Interviewer: The target is CoA pyrophosphatase from Xanthomonadales: MRCTPGRRRAAMSDALVARLRRALHPLDAPPCGACWNASELEDLVDLSTLLDAAVLVGLVPRADGLQVLLTRRSDGLRQHGGQVSFPGGRVDAGDVDALHAALRETREEVGIPAALLAPLGYLQPLATVTGFRVLPVVALVDPAYVATPDPAEVAEVFEVPLAFLLDPTSRSERRFEHEGRARRVWEYRYPDQRIWGATASMLLNLHDRLEAAG

The starting minibinder is: MEDELRRVLMDRFGFTEEEFEEFMEKGEYEFEYDENQKISIKKNGDSFIFRDKNGKIIIKLSEIILEKLFF

The predicted pose of the binder on its target:
């Protein structure tokens, strides 16, 4: 009755990682083109003035599948609690590139050292209404990691199943109108954490790229 | 809305609480961001307009944009 689960899980994990690599811009060729959401924001932000930022899209391999590493910000002053985001921040003058910025910010914000991170590649860059060009760095995270969040910035570090986030029934679309222009935003809820804004947009990009990779 | 704007100015642009309060009182503020990059902010109705040193609009935020698109 007992199979050899380790072999099957390893083969499935290798196949998923291979699909991820096909879905991502390779590490040695980071994307240099326009933000995929440029047309959605060009009336709100001068896209030629965006500042570079990077985030870490951390994928934690566990027995029941890959989990997405997320944070809840410490500064939730409203009835909603803090906003959910990936670890990350602005690319500083001392960073060699966006990859190194994402690694540095992850260590600073959540205490996970670069030795526990295995970068795979990049999603497409995203523009934010606050004037950033955010480059998401996708990486595998050693499941033995121990988060030590910086309480000044991060209230909580948590994981959400990738399978949940990739299921189209898990996300909701909201529409609103602003200055005569219809806009769409996306949201997930898991189980009581609201994931929205730029974080949700990046997860949608991951979904779309995985679909295209086939 | 004021709390979301406070966070943008303090987190994104490095404002102190005093600088934020000064902006809210005057409805406009000018500061340097990254050596020699001057940015001005002006309240225009329910919108906040950020301009570079040449007067070009670089960011336009409103209450609904802060509520629906900001994270």
């Amino acid at each position: 009755m007992r199979c050899t689960p380790g072999r099957r899980r390893a083969a499935m994990s290798d196949a998923l990682v291979a699909r991820l690599r096909r879905a991502l811009h390779p590490l040695d060729a980071p994307p240099c083109g326009a933000c995929w959401n440029a047309s959605e924001l060009e009336d709100l932000v001068d896209l030629s003035t965006l500042l570079d930022a990077a985030v870490l899209v951390g994928l934690v391999p566990r027995a029941d599948g890959l989990q997405v590493l997320l944070t809840r910000r410490s500064d939730g002053l409203r009835q909603h609690g803090g906003q959910v985001s990936f670890p990350g921040g602005r690319v500083d003058a001392g960073d060699v590139d966006a990859l190194h910025a994402a690694l540095r910010e992850t260590r600073e914000e959540v205490g996970i050292p670069a030795a526990l991170l295995a970068p795979l590649g990049y999603l497409q860059p995203l523009a934010t209404v606050t004037g950033f060009r955010v480059l998401p760095v996708v990486a595998l995270v050693d499941p033995a990691y121990v988060a030590t969040p910086d309480p000044a910035e991060v209230a909580e570090v948590f994981e959400v199943p990738l399978a949940f986030l990739l299921d189209p029934t898990s996300r909701s679309e909201r529409r609103f109108e602003h200055e005569g222009r219809a806009r769409r935003v996306w949201e997930y809820r898991y189980p009581d954490q609201r994931i929205w804004g730029a974080t949700a947009s990046m997860l949608l990009n991951l979904h779309d790229r995985l679909e295209a990779a086939g | 809305m004021e709390d979301e704007l406070r966070r943008v100015l303090m987190d994104r642009f490095g404002f102190t609480e005093e600088e934020f309060e000064e902006f809210m009182e005057k409805g406009e503020y000018e500061f340097e961001y990254d050596e020699n990059q001057k940015i001005s902010i002006k309240k225009n109705g329910d919108s906040f307009i950020f301009r570079d040193k040449n007067g070009k609009i670089i960011i336009k935020l409103s209450e609904i944009i802060l509520e629906k698109l900001f994270f």

Designer: All structures and binding changes here are computed predictions, unconfirmed by measurement.

Interviewer: Is a gain, a loss or no change predicted from the binder substitutions Lys60Leu, Leu61Lys and Phe71Tyr?

Designer: A large loss, with no reliable pose. In the starting design, our template, Lys60 pairs with target Glu179, Leu61 rests on target Val129, and Phe71 meets target Gln83. Removing a salt bridge and putting charge against valine could both hurt, but their effects can't be separated.

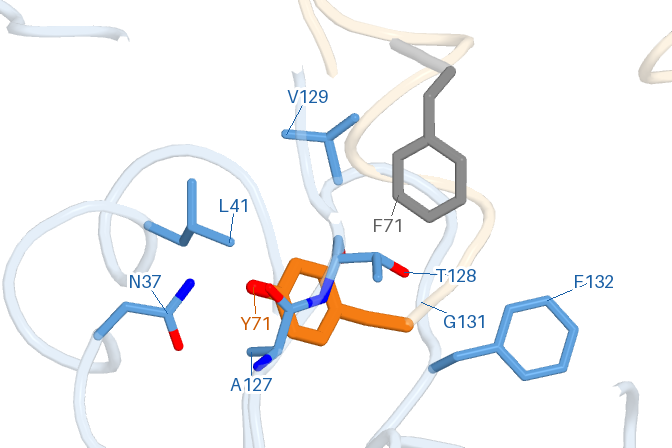
Phe71Tyr overlaid on the template's pose near target Val129 and Phe132, with the old side chain gray, the new orange and target residues blue. The close-ups each come from a single predicted structure, whose polar contacts are dashed; the text goes by what most predictions agree on, which may be fewer bonds.

Interviewer: Rank Ile65Leu with Leu69Ile against the template.

Designer: The template is predicted to bind more strongly. These third-helix residues share target Val129, with Ile65 also reaching the target's Leu44 and His178, and Leu69 its Phe176 and Val185. Shifting the branch points may spoil the fit, though the variant's pose is uncertain.

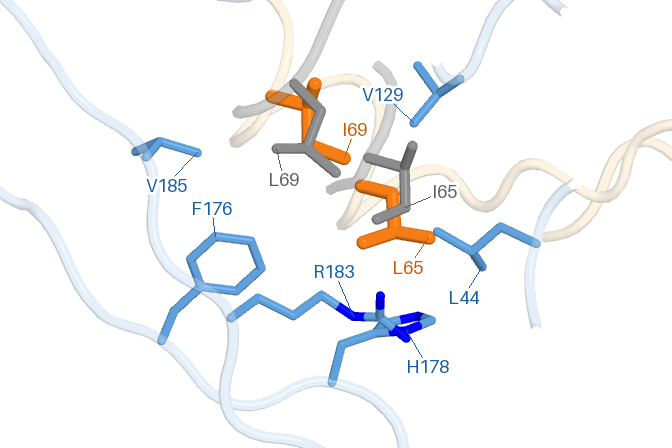
Leu69Ile and Ile65Leu beside target Leu44, Val129 and Phe176.

Interviewer: Do Lys56Met, Ile65Phe and Phe71Arg make a better or worse binder?

Designer: A much worse one, by prediction, with no dependable pose. Methionine cannot keep Lys56's salt bridge to target Asp46, phenylalanine may crowd Ile65's site, and arginine brings charge near target Gln83. Any could contribute.

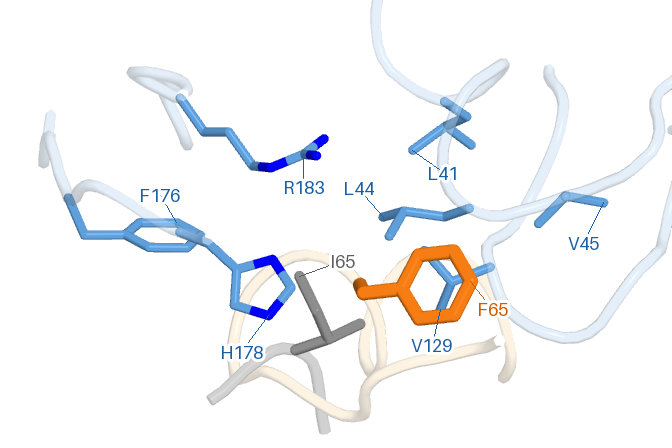
Ile65Phe overlaid on the template's pose among target Leu44, Val129 and His178.

Interviewer: What happens to binding with Arg7Leu?

Designer: It's predicted to be roughly unchanged. Arg7, in the first helix, lies against target Asp75, which leucine only grazes. Binder Asp3 also loses its salt bridge to target Arg78, so neither contact seems essential. The template stays.

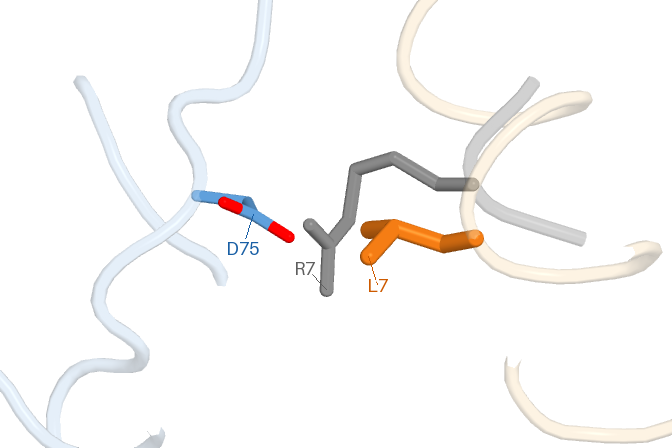
Arg7Leu beside target Asp75.

Interviewer: Does Ile59Glu leave the target bound more firmly?

Designer: No, far less firmly in the model, and no clear pose emerges. Ile59, on the fourth strand, nestles against target Thr130 and Gly131. A carboxylate there would probably shed water without finding a compensating charge.

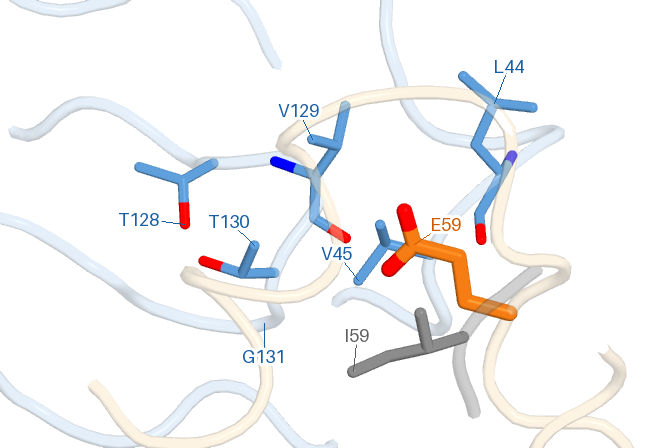
Ile59Glu overlaid on the template's pose near target Thr130 and Gly131.

Interviewer: Gain, loss or no change from Arg12Lys, Ile58Tyr and Glu67Phe?

Designer: A large predicted loss, without a trustworthy pose. Arg12 lies on the target's Leu51 and Phe132 and hydrogen-bonds to the backbone of its Thr130 and Gly131. Ile58 contacts target Asp46 and Thr49, while Glu67 just brushes target Trp196. Lysine's poorer hydrogen bonding or tyrosine's bulk might be responsible.

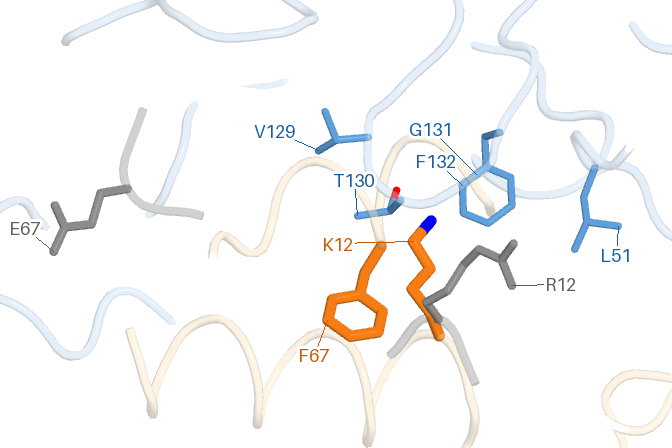
Arg12Lys and Glu67Phe overlaid on the template's pose, with target Leu51, Thr130 and Phe132.

Interviewer: Which binds more strongly, Lys60Glu or the template?

Designer: The template, by prediction. Lys60 makes a backbone hydrogen bond with target Leu44 and a salt bridge with target Glu179. The variant's pose is unresolved, but replacing that attraction with repulsion plausibly explains the loss.

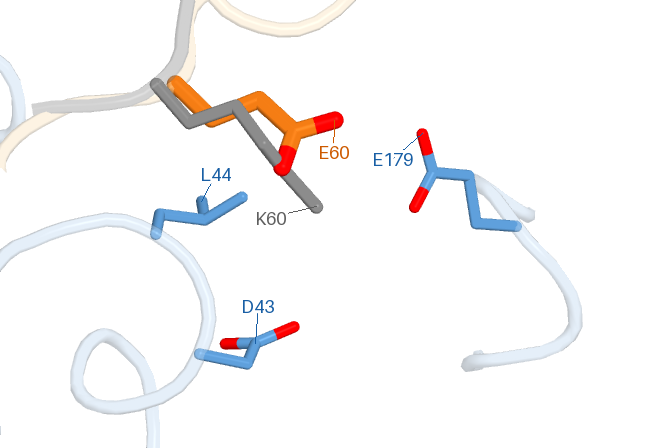
Lys60Glu near target Asp43, Leu44 and Glu179.

Interviewer: Do Asp34Glu and Ile57Ser make it better or worse?

Designer: Neither; predicted binding stays comparable. The longer acid on the first strand keeps the salt bridge to target Arg90, and loop position 57 hardly meets target Asp46 either way. Binder Asp3 shifts from target Arg78 to Leu77. Neither substitution is kept.

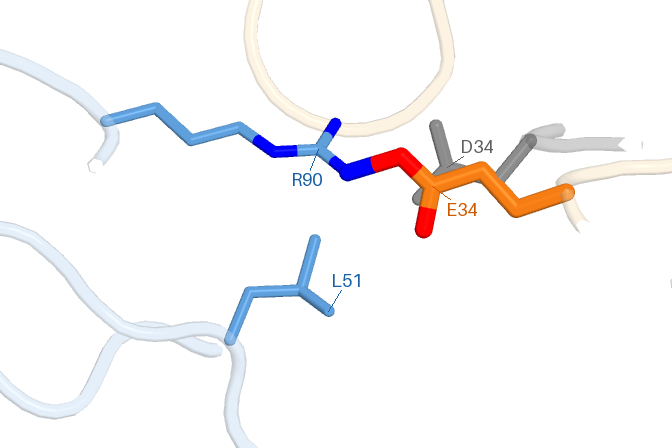
Asp34Glu beside target Leu51 and Arg90.

Interviewer: What happens with Asp34Asn, Ile58Val and Lys68Asn?

Designer: Predicted binding gets much weaker, leaving no credible pose. Asparagine removes the charge that pairs with target Arg90, valine offers target Thr49 less surface, and shortening Lys68 may uncover target Phe176. The losses could add up.

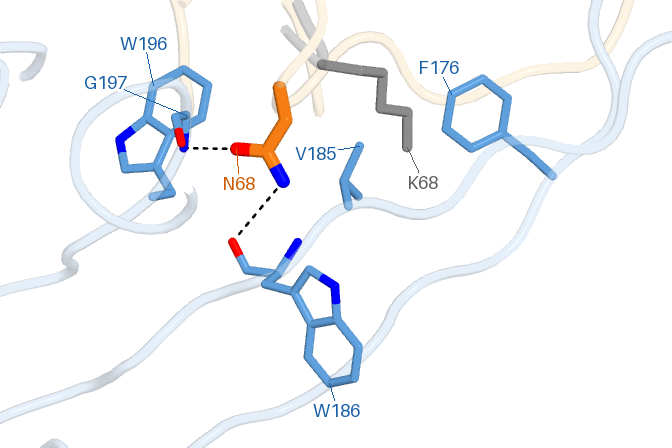
Lys68Asn near target Phe176, Val185 and Trp196.

Interviewer: Is the target held more firmly with Gly14Asp?

Designer: Yes, more firmly, according to the prediction. This loop glycine has no lasting target contact, whereas aspartate forms a salt bridge with target Arg90. That likely outweighs binder Lys68 now sitting near the like-charged target Arg174. This becomes the template.

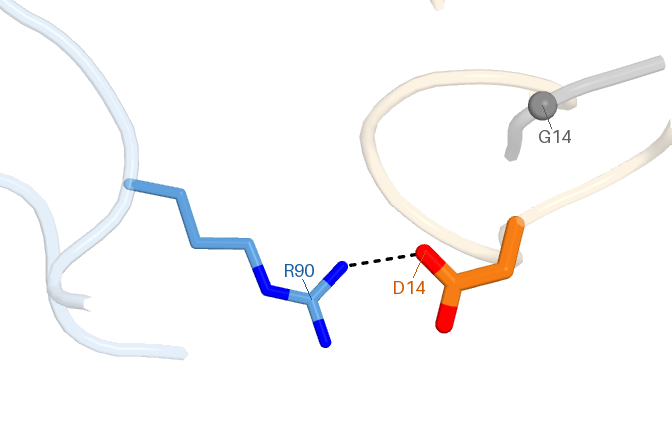
Gly14Asp beside target Arg90.

Interviewer: Gain, loss or no change from Asp11Thr, Lys60Arg and Leu61Ile?

Designer: A large computed loss. Position 11 keeps its backbone hydrogen bond to target Arg90. Arg60 preserves lysine's contacts and adds a hydrogen bond to the backbone of target Asp43. However, Ile61 pulls away from target Val129, and binder Arg7 loses a salt bridge it makes with target Asp75 in this template. Those changes may matter, but hardly explain so large a drop.

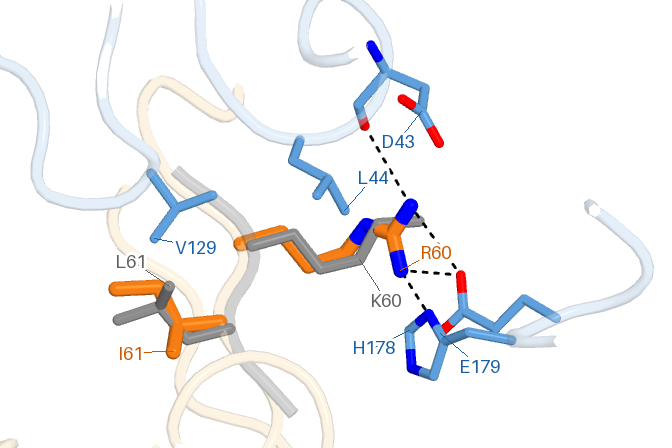
Lys60Arg and Leu61Ile with target Asp43, Val129 and Glu179.

Interviewer: Rank Arg12Gln, Leu61Met and Ile65Leu against the template.

Designer: They look equivalent in the prediction. Gln12 keeps target Phe132 but trades arginine's other contacts for a hydrogen bond to target Thr130. Met61 moves from target Val129 to Thr130, and Leu65 keeps isoleucine's partners except Val129. Binder Asp11 and Asp14 release target Arg90, perhaps offset by binder Tyr33 bonding to it and binder Phe13 meeting target Phe132. So Arg12 is replaceable and Leu65 tolerated in this combination, but the template stays.

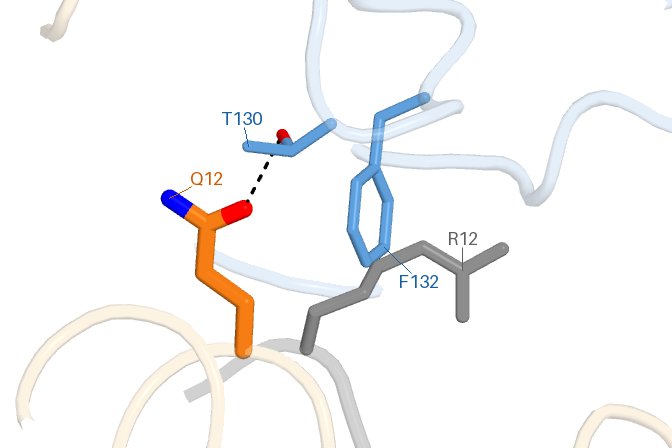
Arg12Gln near target Thr130 and Phe132, with the old binder overlaid on the new pose.

Interviewer: Do Asp3Arg, Phe70Val and Phe71Asn make a better or worse binder?

Designer: A better one, as modelled. Phe71 only skims the target, whereas Asn71 settles against its Gln83 and Trp196 and makes hydrogen bonds with both. Val70 keeps target Thr130 but loses a backbone bond to Gln83, and Arg3 gives up the salt bridge to target Arg78. Binder Arg7 and Leu69 also lose their links to target Asp75 and Val185, respectively. The polar tail may drive the gain, though nothing isolates it. All three enter the template.

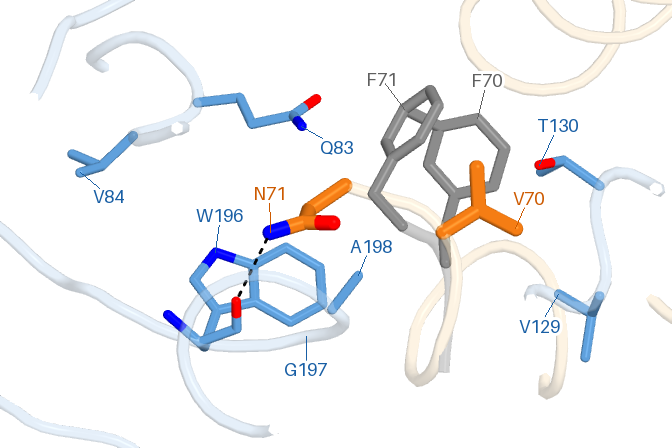
Phe71Asn and Phe70Val near target Gln83, Thr130 and Trp196, with the old binder overlaid on the new pose.

Interviewer: What happens if we go with Ile65Glu?

Designer: Binding is predicted to weaken sharply, and the pose becomes unreliable. Ile65 sits among the target's Leu44, Val129, Phe176 and His178. Burying a charge in that largely nonpolar cluster is probably costly.

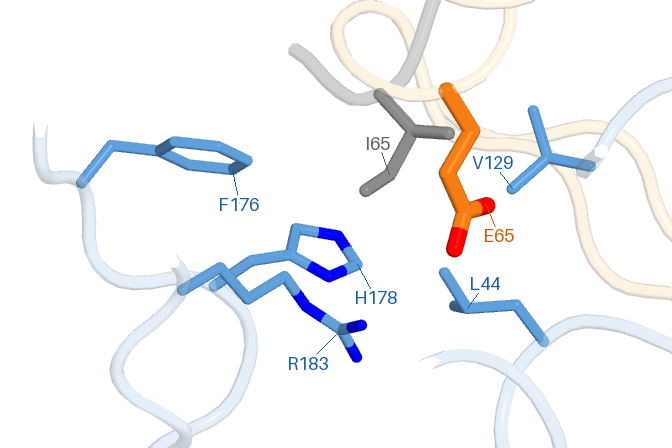
Ile65Glu overlaid on the template's pose among target Leu44, Val129, Phe176 and His178.

Interviewer: Do Glu4Arg and Leu69Met leave the target bound more firmly?

Designer: Yes, more firmly in the model. Glu4 has no stable target contact, and Arg4 only brushes the target's Gln83 and Trp196. Met69 covers target Val129 and Phe176 as leucine does, while binder Arg7 and Asn71 lose hydrogen bonds to target Gln83. Flexible methionine might fit better, but the contacts don't explain the gain. Both join the template.

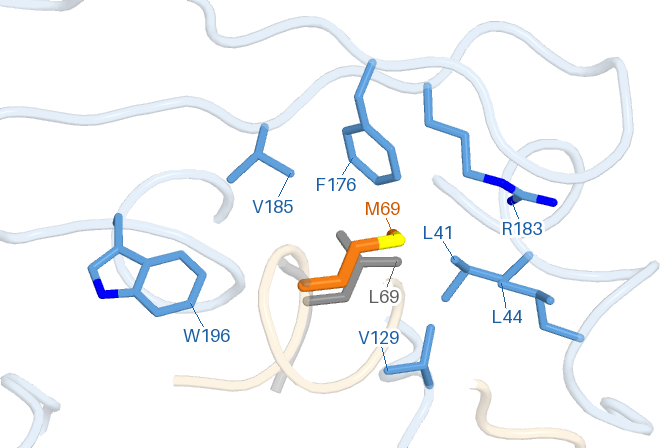
Leu69Met beside target Val129, Phe176 and Val185.

Interviewer: Gain, loss or no change from Glu21Arg, Tyr29Leu and Ile64Glu?

Designer: A large predicted loss, with no convincing pose. Ile64 lies against the target's Phe176 and His178, where an acid seems ill suited. Glu21 and Tyr29 make no sustained target contact, though replacing them could disturb the binder's fold.

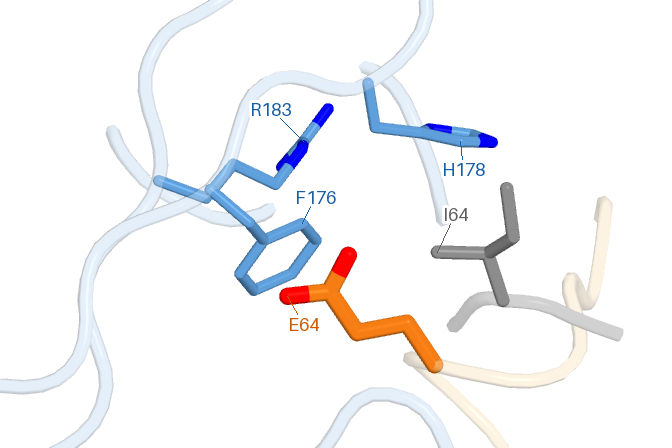
Ile64Glu overlaid on the template's pose near target Phe176 and His178.

Interviewer: Which design comes out best overall?

Designer: The template carrying Asp3Arg, Glu4Arg, Gly14Asp, Leu69Met, Phe70Val and Phe71Asn. It is predicted to bind far better than the start, with a confidently modelled interface in which Arg3 and Arg7 both pair with target Asp75.

Its sequence is: MERRLRRVLMDRFDFTEEEFEEFMEKGEYEFEYDENQKISIKKNGDSFIFRDKNGKIIIKLSEIILEKMVN

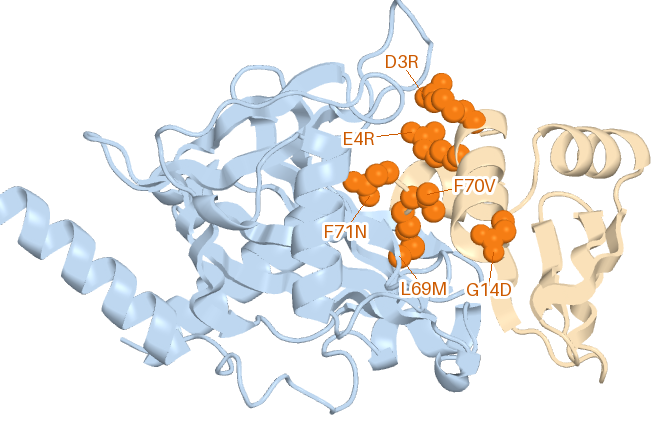
The whole final complex, with the target pale blue, the binder pale orange and side chains that differ from the start as orange spheres.

Interviewer: What does this target want from a binder?

Designer: The predictions favor nonpolar side chains at binder positions 59, 61, 64, 65 and 69, facing the target's Leu44, Val129, Thr130, Phe176 and His178. They also favor retaining the fourth strand, with its backbone bonds from positions 58 and 60 to target Asp46 and Leu44.

Around that core, they favor complementary charges: lysines at binder positions 56 and 60 for target Asp46 and Glu179, and aspartate at 14 for target Arg90. Valine at 70 and asparagine at 71 suit the tail near the target's Thr130, Gln83 and Trp196, though that evidence comes from a combination.

The clearest thing to avoid is an acid at binder position 59, 60 or 65, and probably 64. Even conservative substitutions in the core call for caution, since some combinations of them are predicted to weaken binding.